The target is YmgD protein from Rhodobacterales; the stretch used here may be only one domain of it.

Target sequence: MLRYFSKYVVATACLFTLGGIAQADEAMDKIITTAQPFMHHSCGSVIASYGDDEAQVAEIVRLMAMVSLYNRQIDILAELPEEQDRDGLKDEFIEELEDACDDDPGMLLAGAVDLAVKETMEAFD

The binder is a small helical protein of 89 residues, and it begins as follows.

Starting binder sequence: MFEEVKELIEELEKKKKSEEEKQLVESFIRYLEYLAEEGLERSRIIIIYAISFLKKVMGLPPEELDKVVDKLAEKYGLKAKEYKKYIYA

Here is the predicted structure of the unmutated complex.
Amino acid sequence: MLRYFSKYVVATACLFTLGGIAQADEAMDKIITTAQPFMHHSCGSVIASYGDDEAQVAEIVRLMAMVSLYNRQIDILAELPEEQDRDGLKDEFIEELEDACDDDPGMLLAGAVDLAVKETMEAFD
Amino acid sequence: MFEEVKELIEELEKKKKSEEEKQLVESFIRYLEYLAEEGLERSRIIIIYAISFLKKVMGLPPEELDKVVDKLAEKYGLKAKEYKKYIYA
């Protein structure tokens, strides 16, 4: 059903911007402002609204993942500093997001993305 | 902690009730509960999400959103001015 997220989240390799959390507040303000128009969507409603625009759905998911990382104060480059340690991170995130949204398509997308971020980082811990 | 946002949304739901709006209200309330379970109930992101939800789903006009931001900021010791820009985004 929501397996379409795998084609939308291919570009999640940029889950983190460089910089410390304190320095990221201004950069995150821009990201949050850009994400804000989409923050009311569920897993189902984002597909209903934007499902024909693969790039838009991918960007929405990417923005929400960045907000989730910020909210949890997760710095992927600090946690996984070597590039090879990040192999499979995107695939795990997509799988976790699909699992969350398949289990509850009415779940707020921001919540599904946050759960996927949490589960992904726990798997790579 | 998120009880005031939850109570406001539940009160506004009584006034306008398409089935889609009801489902999104339930989804947003579950999201707030999820954040509380995760220990994220004090995140400033919640105010920003609440503004988006109240504006986009509940149709609250800017003057009412301004009052909500003032009330939440006072209760949680936040700088209300920092969040009012999201009313107009």
């Amino acid at each position: 059903m929501l397996r379409y997220f795998s084609k939308y989240v291919v570009a999640t390799a940029c889950l983190f911007t460089l910089g410390g959390i304190a320095q990221a507040d201004e950069a995150m303000d821009k990201i949050i402002t850009t994400a804000q128009p989409f923050m009311h969507h569920s897993c189902g409603s984002v597909i209903a609204s934007y499902g024909d625009d693969e790039a838009q759905v991918a960007e929405i998911v990417r923005l929400m993942a960045m907000v989730s990382l910020y909210n949890r104060q997760i710095d992927i480059l600090a946690e996984l500093p070597e590039e090879q340690d990040r192999d499979g991170l995107k695939d795990e995130f997509i799988e976790e997001l699909e699992d969350a949204c398949d289990d509850d398509p009415g779940m707020l997308l921001a919540g599904a993305v946050d759960l996927a971020v949490k589960e992904t980082m726990e798997a790579f811990d | 902690m998120f009880e005031e946002v939850k109570e406001l949304i539940e009160e506004l739901e009584k006034k306008k009730k398409s089935e889609e709006e009801k489902q999104l209200v339930e989804s947003f309330i579950r999201y707030l509960e999820y954040l509380a379970e995760e220990g994220l109930e004090r995140s400033r992101i919640i105010i920003i999400y609440a503004i988006s939800f109240l504006k986009k789903v509940m149709g609250l006009p800017p003057e009412e959103l301004d009052k909500v931001v003032d009330k939440l900021a006072e209760k949680y010791g936040l700088k209300a001015k920092e969040y009012k820009k999201y009313i107009y985004a």

Three of the binder's helices meet the target. Helix 2 lies along a loop and helix of the target: binder Ser27 and Arg30 reach target Gly106 and Asp104, binder Tyr31 rests against target Leu108, Ala110 and Gly111, binder Tyr34 engages target Arg72, Asp114 and Leu115, and binder Glu38 pairs with target Arg72 and Lys118. Helix 3 covers a greasier patch, with binder Ile45, Ile48 and Tyr49 near target Ile32, Met39, Val67 and Ala110, while binder Ser52, Phe53, Lys56 and Val57 sit by target Gln36 and His40. From helix 5, binder Lys85 pairs with target Asp29, and binder Tyr86 leans on target Ile32, Thr33 and Gln36.

Every structure below, and every gain, loss or standstill, is a computer's estimate rather than a measurement, so whether any of these proteins really binds is unknown. Each mutant is compared with the baseline, meaning the best design so far; a mutant that beats it becomes the new baseline.

The first mutant carries two swaps, Glu38→Asp and Ile48→Glu. In the baseline, binder Glu38 forms salt bridges with target Arg72 and Lys118 and lies along the lysine, while binder Ile48 nestles against target Ile32 and Met39. Do these swaps make the binder–target association less stable?

Prediction: Yes, the association becomes less stable, and the baseline stays. Asp38 keeps both salt bridges but loses its packing against Lys118, and Glu48 still meets Ile32 but no longer Met39. A likely reason is that a charged side chain is poorly suited to the greasy surroundings of Ile32 and Met39, though the two swaps are not separated here.

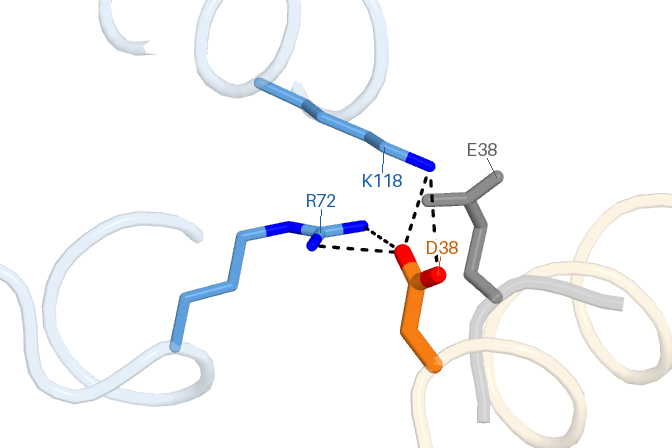
Close-up of Glu38→Asp beside target Arg72 and Lys118, with the old side chain in gray, the new one in orange and the target's residues in blue. In every panel, a dashed line is a polar contact in that particular model; the discussion ignores those that don't recur across predictions.

Next comes a single swap, Tyr49→Phe, which removes one hydroxyl group. Binder Tyr49 lies against target Met39 and Ala110. Is this an upgrade over the baseline for binding?

Prediction: No, it's a sideways move, and the baseline stays. Phe49 holds on to Met39 and Ala110 and also meets target Val67, while neighboring Ile48 loses its touch on Met39. The tyrosine's hydroxyl has no listed partner on the target, which probably explains why losing it costs little.

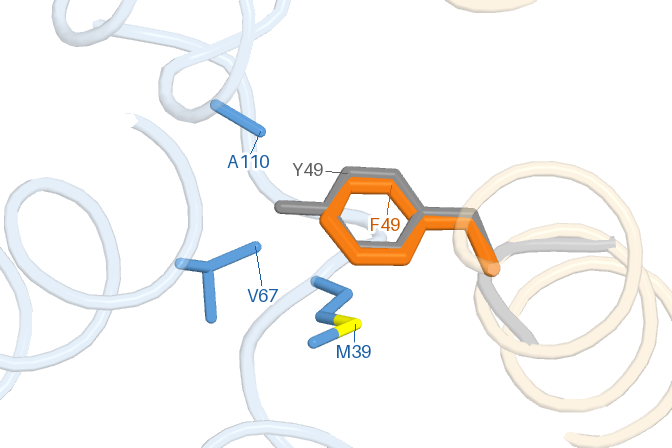
Close-up of Tyr49→Phe with target Met39, Val67 and Ala110.

Now take Tyr31→Phe together with Lys56→His. Binder Tyr31 rests on target Leu108, Ala110 and Gly111; binder Lys56 lies against target His40. How does this pair look for binding?

Prediction: Promising; binding improves, and both swaps carry forward into a new baseline. Yet Phe31 and His56 touch exactly the residues their predecessors did, so the contacts don't explain the gain. One plausible contribution is that a purely nonpolar ring suits the Leu108 surface better than one with a hydroxyl, but this mutant cannot say which swap matters.

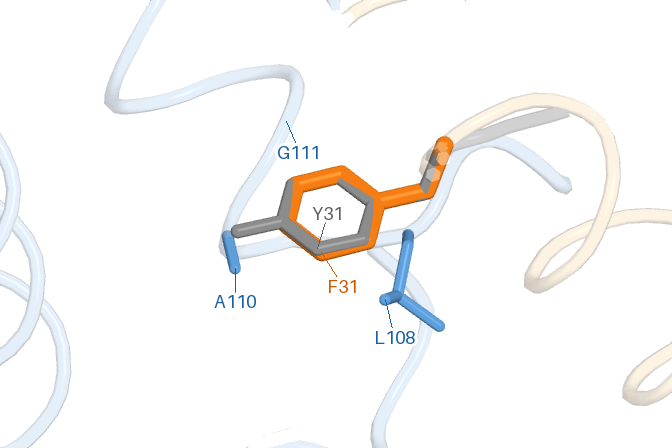
Close-up of Tyr31→Phe with target Leu108, Ala110 and Gly111.

On this new baseline, assume Ile48→Val and Tyr86→Gln are introduced. Binder Ile48 touches target Ile32 and Met39, and binder Tyr86 covers target Ile32, Thr33 and Gln36. Is binding to the target predicted to drop?

Prediction: No, it's predicted to stay level, so the baseline is unchanged. Val48 keeps Ile32 and Met39 and adds Gln36. Gln86 gives up Ile32 but gains a hydrogen bond to Thr33 and remains against Gln36. Valine is a modest trim of isoleucine, and glutamine can offer polar contacts where the aromatic ring offered surface, which may be why nothing much shifts.

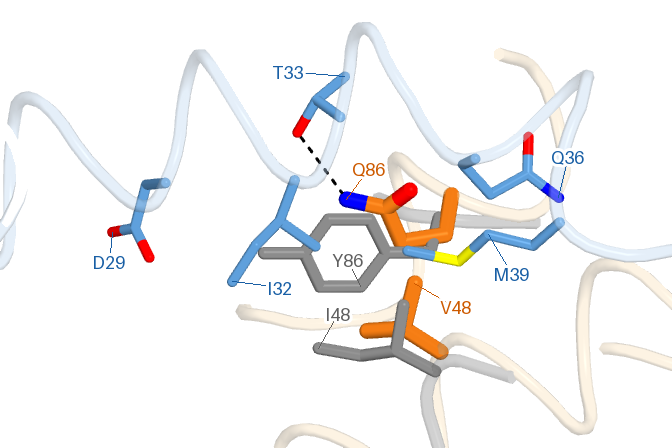
Close-up of Tyr86→Gln and Ile48→Val with target Asp29, Ile32, Thr33, Gln36 and Met39.

Position 49 returns, this time as Tyr49→His. As before, the binder's tyrosine touches target Met39 and Ala110. Would you kindly say whether this mutant is a gain or a loss for binding?

Prediction: Seemingly neither; a wash, and the baseline stays. His49 keeps Met39 but lets go of Ala110. Histidine is still a flat aromatic ring, only smaller and more polar, and that resemblance may be enough to hold binding steady.

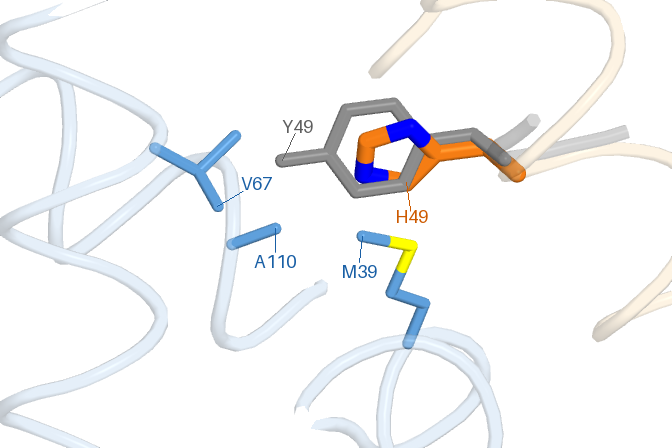
Close-up of Tyr49→His with target Met39, Val67 and Ala110.

Three swaps arrive together: Arg30→Asn, His56→Val and Lys85→Arg. Binder Arg30 forms a salt bridge with target Asp104, binder His56 lies against target His40, and binder Lys85 forms a salt bridge with target Asp29. Do they make the association less stable?

Prediction: Yes, less stable, so the baseline stays. Val56 still meets His40 and Arg85 still pairs with Asp29, but Asn30 has no lasting contact with the target. The lost charge pair with Asp104 is a reasonable suspect, since asparagine carries no charge, but three swaps made at once leave the cause open.

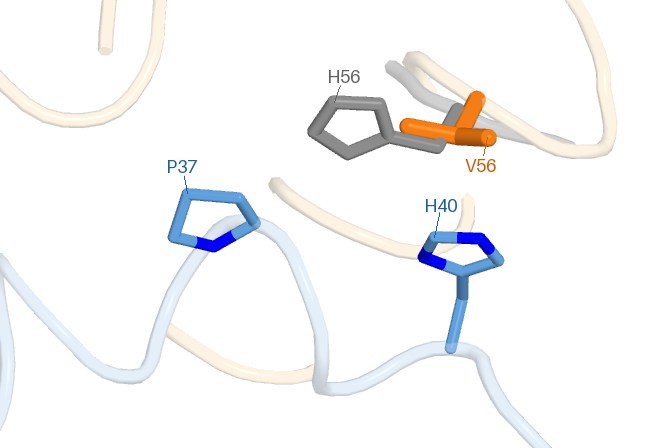
Close-up of His56→Val with target Pro37 and His40.

Consider Tyr34→Val alone. Binder Tyr34 looks busy: hydrogen bonds to target Arg72 and Asp114 and to the backbone of Leu115, plus packing against Asp114 and Leu115. Is swapping it for valine an upgrade over the baseline?

Prediction: No, it's a sideways move, and the baseline stays. Val34 keeps none of those contacts, yet binding is modelled as level. Elsewhere, binder Leu24 now meets target Leu108, and binder Ser27 trades its hydrogen bond to the Gly106 backbone for one to the Leu108 backbone while also touching Met107. These new contacts may compensate, which warns against judging a residue by its contact list alone.

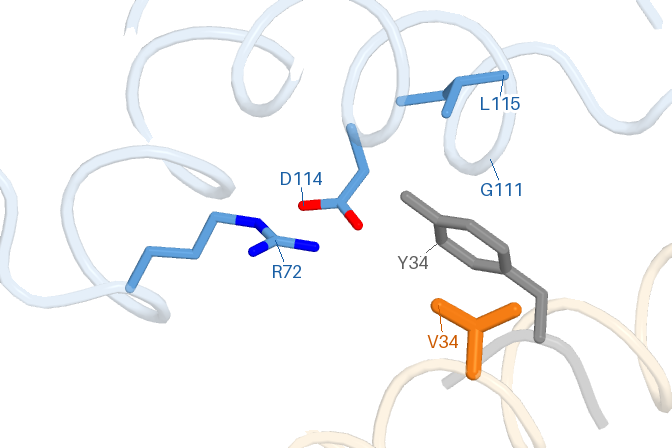
Close-up of Tyr34→Val with target Arg72, Gly111, Asp114 and Leu115.

Position 48 gets a polar candidate, Ile48→Thr. Binder Ile48 is in contact with target Ile32 and Met39. How does this swap look for binding?

Prediction: Unremarkable, with binding unchanged and the baseline kept. Thr48 stays against Ile32 and Met39, adds Gln36, and its backbone forms a hydrogen bond to Gln36. Threonine is small and uncharged and keeps a methyl group, so it can plausibly sit beside greasy neighbors without much penalty.

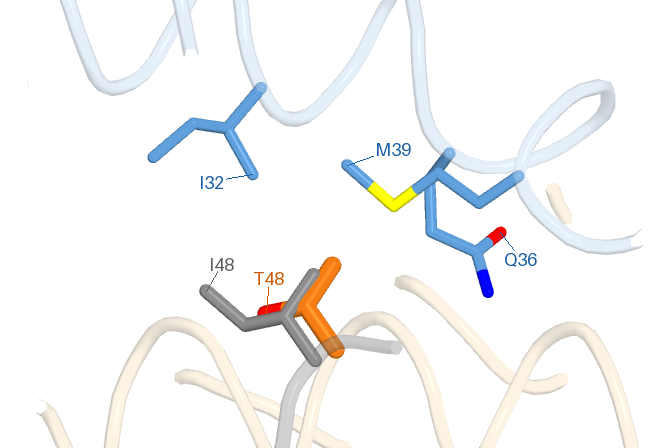
Close-up of Ile48→Thr with target Ile32, Gln36 and Met39.

Assume Phe31→Arg and Phe53→Leu are introduced together. Binder Phe31 lies on target Leu108, Ala110 and Gly111, while binder Phe53 only grazes target His40. Is binding predicted to drop?

Prediction: Yes, predicted to drop, and by a wide margin; the baseline stays. The model no longer settles on a trustworthy placement, so no new contacts can be described. A long, charged arginine is a poor match for the nonpolar surface that Phe31 covers, which is a likely reason, though this mutant alone cannot clear the Phe53 swap.

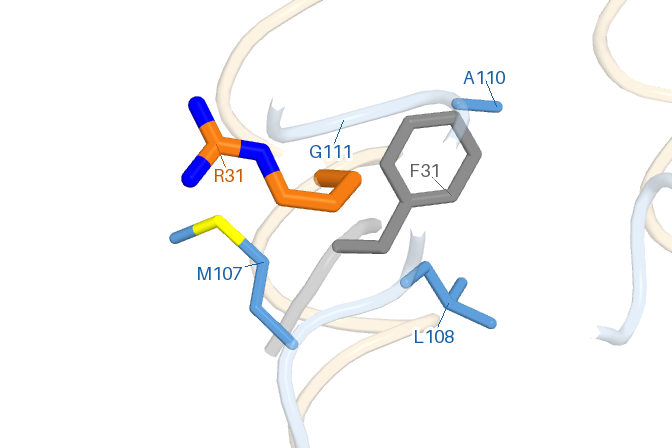
Close-up of Phe31→Arg with target Met107, Leu108, Ala110 and Gly111.

The next mutant combines Arg44→Lys and Ser52→Tyr. Binder Arg44 makes only light contact with target Tyr70; binder Ser52 hydrogen-bonds to the backbone of target Gln36 and rests against that residue. Is this mutant a gain or a loss for binding, in your view?

Prediction: Seemingly a loss, so the baseline stays. Lys44 has no lasting contact. Tyr52 gains plenty, touching Gln36, Pro37, Met39 and His40, with hydrogen bonds to His40 and the Pro37 backbone. Meanwhile binder Ile48 loses Met39, Tyr49 loses Ala110 and His56 loses His40. Perhaps the larger side chain crowds its neighbors, so that more contacts at one position don't mean a better interface overall; the share due to Arg44→Lys is unknown.

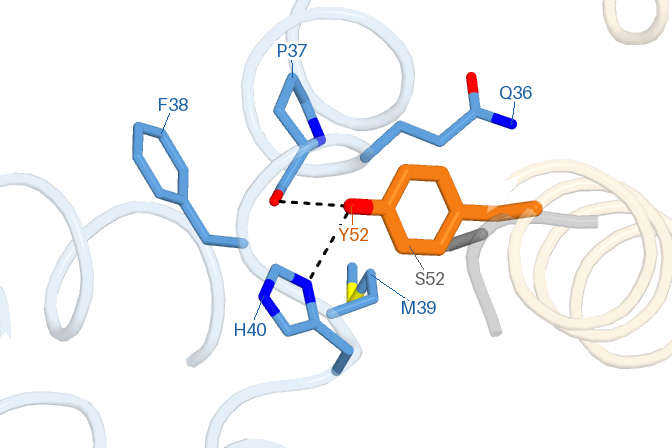
Close-up of Ser52→Tyr with target Gln36, Pro37, Phe38, Met39 and His40.

Here is Phe53→Leu by itself. Binder Phe53 has a slight contact with target His40. Does the swap make the association less stable?

Prediction: No, stability is about the same, and the baseline stays. Leu53 has the same slight contact with His40, although binder Phe28 loses target Leu108. A side chain at the edge of the contact probably has little to lose when one nonpolar group replaces another.

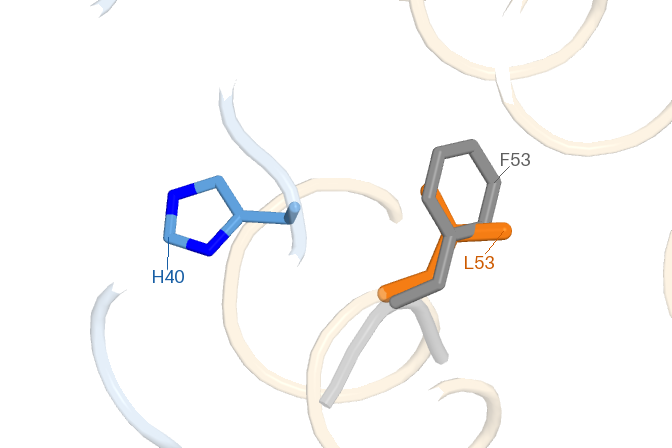
Close-up of Phe53→Leu with target His40.

Phe53→Leu now reappears beside Phe31→Ile. Binder Phe31 still covers target Leu108, Ala110 and Gly111. Is the pair an upgrade over the baseline?

Prediction: No, it's a downgrade, and a large one; the baseline stays. Again the model finds no dependable placement, so there are no contacts to compare. Because Phe53→Leu alone is predicted neutral, suspicion falls on position 31. Isoleucine is greasy but not aromatic, so the flat ring itself, not just its nonpolar character, seems to matter there.

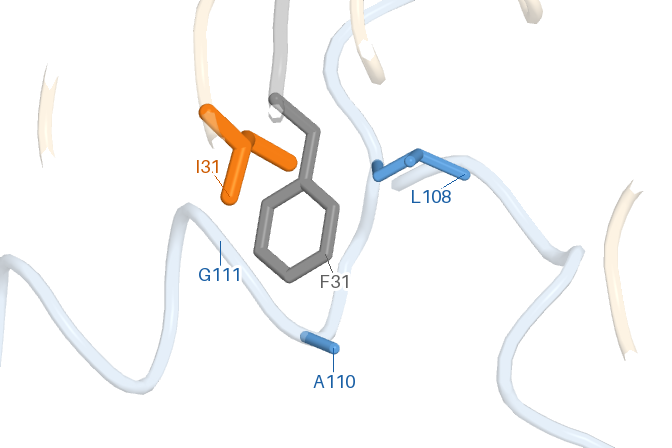
Close-up of Phe31→Ile with target Leu108, Ala110 and Gly111.

Two familiar positions change together, Tyr49→Phe and Tyr86→His. Binder Tyr49 touches target Met39 and Ala110; binder Tyr86 touches Ile32, Thr33 and Gln36. How does the mutant look for binding?

Prediction: Unremarkable, with binding unchanged and the baseline kept. Phe49 holds the same two residues, while His86 keeps Thr33 and Gln36 but drops Ile32. The backbone of binder Leu40 gains a hydrogen bond to target Asn71, and binder Tyr34 loses its own to Arg72. Both replacements keep an aromatic ring, a likely reason for the steadiness.

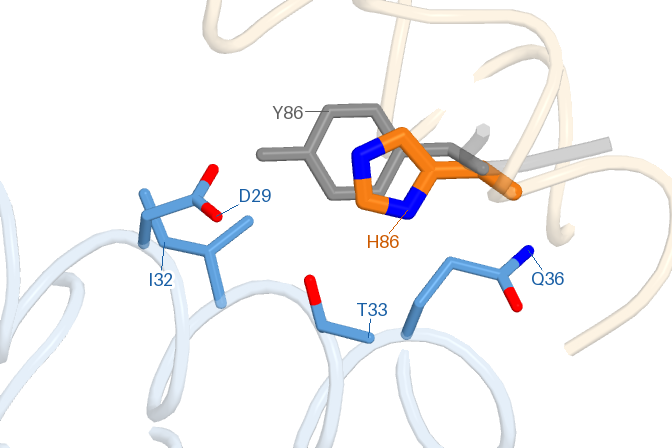
Close-up of Tyr86→His with target Asp29, Ile32, Thr33 and Gln36.

Assume Tyr49→Phe is paired with His56→Lys, which restores the original lysine. Binder Tyr49 has its usual contacts with target Met39 and Ala110, and binder His56 lies against target His40. Is binding predicted to drop?

Prediction: No, it's predicted to stay level, and the baseline stays. Phe49 meets Met39, Val67 and Ala110, and Lys56 still lies against His40. Since restoring the lysine costs nothing visible, the earlier gain from Tyr31→Phe with Lys56→His may owe more to position 31. That is a hint, not proof, because Tyr49→Phe is present too.

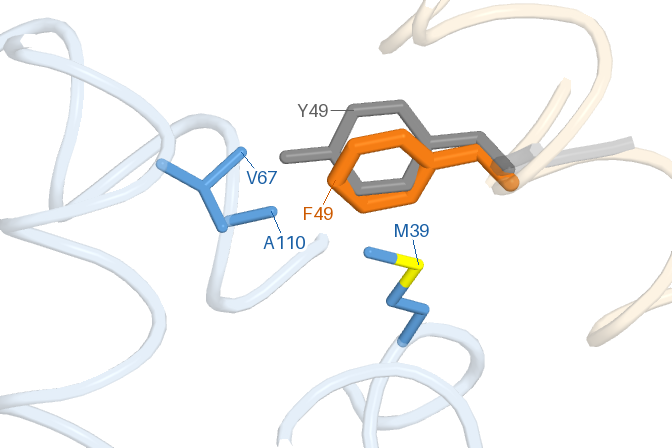
Close-up of Tyr49→Phe with target Met39, Val67 and Ala110.

Three swaps fall away from the contact surface: Glu10→Ile, Ser43→Pro and Lys81→Glu. In the current baseline none of these binder residues has a lasting contact with the target. Would you call the mutant a gain or a loss for binding?

Prediction: Seemingly neither; a wash, and the baseline stays. Ile10, Pro43 and Glu81 don't touch the target either. With no contact made or broken at these positions, a level result is unsurprising, even though two of the swaps alter charge.

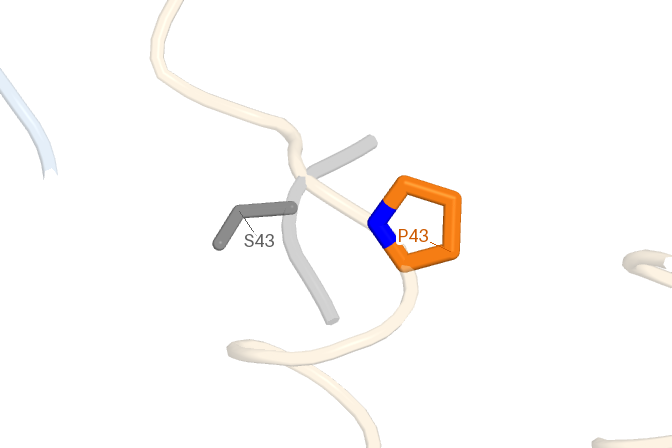
Close-up of Ser43→Pro, with the old binder laid onto the new pose; no target residue is close enough to be drawn.

Another trio follows: Arg30→Thr, Tyr49→Ser and Val57→Tyr. Binder Arg30 pairs with target Asp104, binder Tyr49 covers target Met39 and Ala110, and binder Val57 sits against target His40. Do these swaps make the association less stable?

Prediction: Yes, far less stable, and the baseline stays. No reliable placement emerges, so the new contacts are unknown. The mutant gives up a charge, an aromatic ring and a compact side chain at once. Any of these could contribute, and nothing here tells them apart.

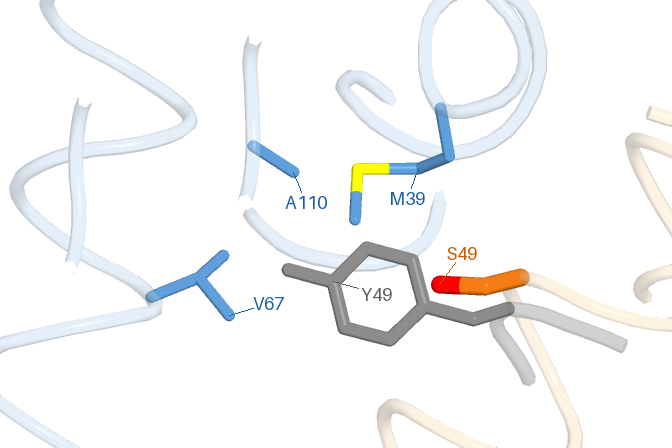
Close-up of Tyr49→Ser with target Met39, Val67 and Ala110.

Position 34 is tried again, with Tyr34→Arg. Binder Tyr34 hydrogen-bonds to target Arg72, Asp114 and the Leu115 backbone, and packs against Asp114 and Leu115. Is arginine an upgrade over the baseline?

Prediction: Yes, it's an upgrade, and Arg34 carries forward into a new baseline. It forms a salt bridge with Asp114, hydrogen-bonds to the Gly111 backbone and lies against Leu115, despite sitting close to the like charge of target Arg72. Binder Leu24 and Ser27 also shift onto target Leu108 and Met107, much as they do with Val34. Since valine only breaks even, the added attraction to Asp114 is a plausible source of the gain.

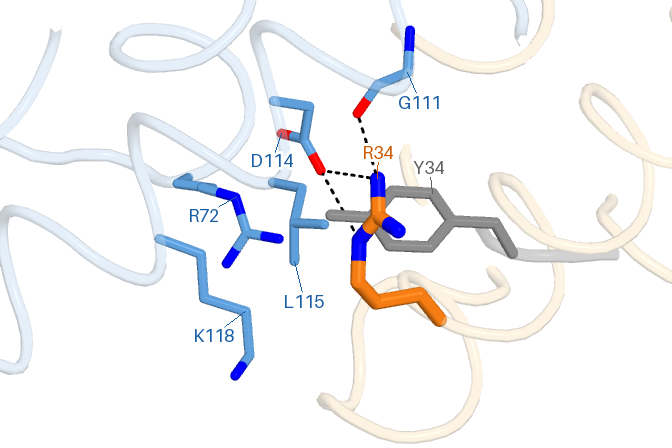
Close-up of Tyr34→Arg with target Arg72, Gly111, Asp114, Leu115 and Lys118.

Finally, Lys16→Ile, Ile48→Thr and Tyr49→His come together on the Arg34 baseline. Binder Lys16 is in a loop without target contact. Binder Ile48 touches target Ile32 and Met39 and has a backbone hydrogen bond to Gln36; binder Tyr49 touches Met39, Val67 and Ala110. How does the trio look for binding?

Prediction: Promising; binding improves, and all three swaps carry forward. Ile16 still touches nothing on the target. Thr48 keeps its contacts and adds packing against Gln36, while His49 retains only Met39. Nearby, binder Leu40 and Arg42 gain hydrogen bonds to Asn71, but binder Lys85 and Tyr86 lose contacts with Asp29. The contacts don't clearly explain the gain: the swaps at 48 and 49 were each level when tried alone on an earlier baseline, and Lys16→Ile has not been tested by itself.

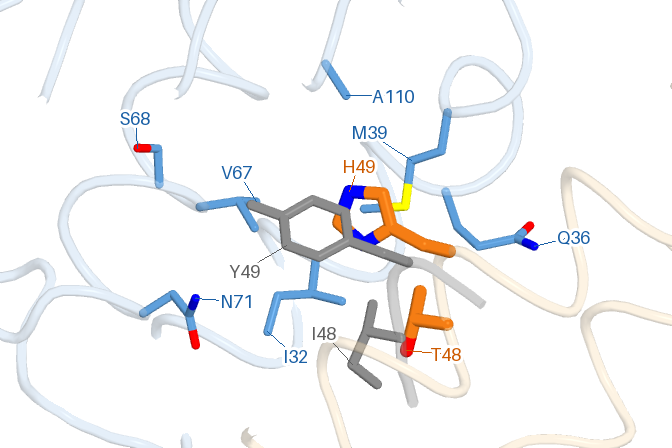
Close-up of Ile48→Thr and Tyr49→His with target Ile32, Gln36, Met39, Val67, Ser68, Asn71 and Ala110.

This last mutant is the overall best, predicted to bind far better than the starting design. It differs by six swaps: Lys16→Ile, Tyr31→Phe, Tyr34→Arg, Ile48→Thr, Tyr49→His and Lys56→His.

Final binder sequence: MFEEVKELIEELEKKIKSEEEKQLVESFIRFLERLAEEGLERSRIIITHAISFLKHVMGLPPEELDKVVDKLAEKYGLKAKEYKKYIYA

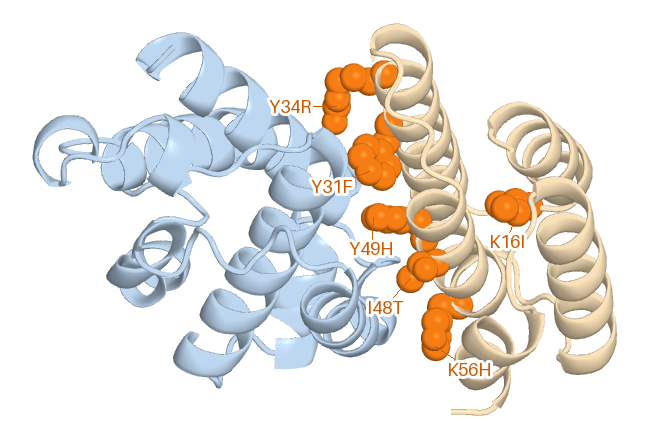
The whole final complex, with the target in pale blue, the binder in pale orange and the side chains that differ from the start as orange spheres.

What, then, does this target want from a binder? The predictions favor an aromatic side chain at position 31, against target Leu108 and Gly111. Phenylalanine serves well there, while arginine and isoleucine both accompany collapses that Phe53→Leu alone does not reproduce. At position 34 they favor a positive charge facing target Asp114; tyrosine and valine are workable but weaker choices. Glu38 is worth keeping for its salt bridges with target Arg72 and Lys118, although its shortening to aspartate was never tested alone.

Beside target Ile32 and Met39, position 48 accepts isoleucine, valine or threonine, all small to medium and uncharged; glutamate is best avoided, with the caution that it was tested only alongside Glu38→Asp. Position 49 accepts tyrosine, phenylalanine or histidine, whereas serine appears only in a failing trio. Position 52 seems to prefer a compact serine that can hydrogen-bond near target Gln36 and His40, since bulky tyrosine came with a loss, though together with Arg44→Lys.

Some positions are forgiving: 53 takes phenylalanine or leucine, 56 takes lysine or histidine, and 86 takes tyrosine, glutamine or histidine. Arg30 is less certain. Both mutants that replace it do worse, but always with other swaps, and in the final model it has no listed contact. The broad advice the predictions support is to place charge opposite charge, keep charge off the greasy patches, protect the ring at 31, and not assume that more contacts mean better binding.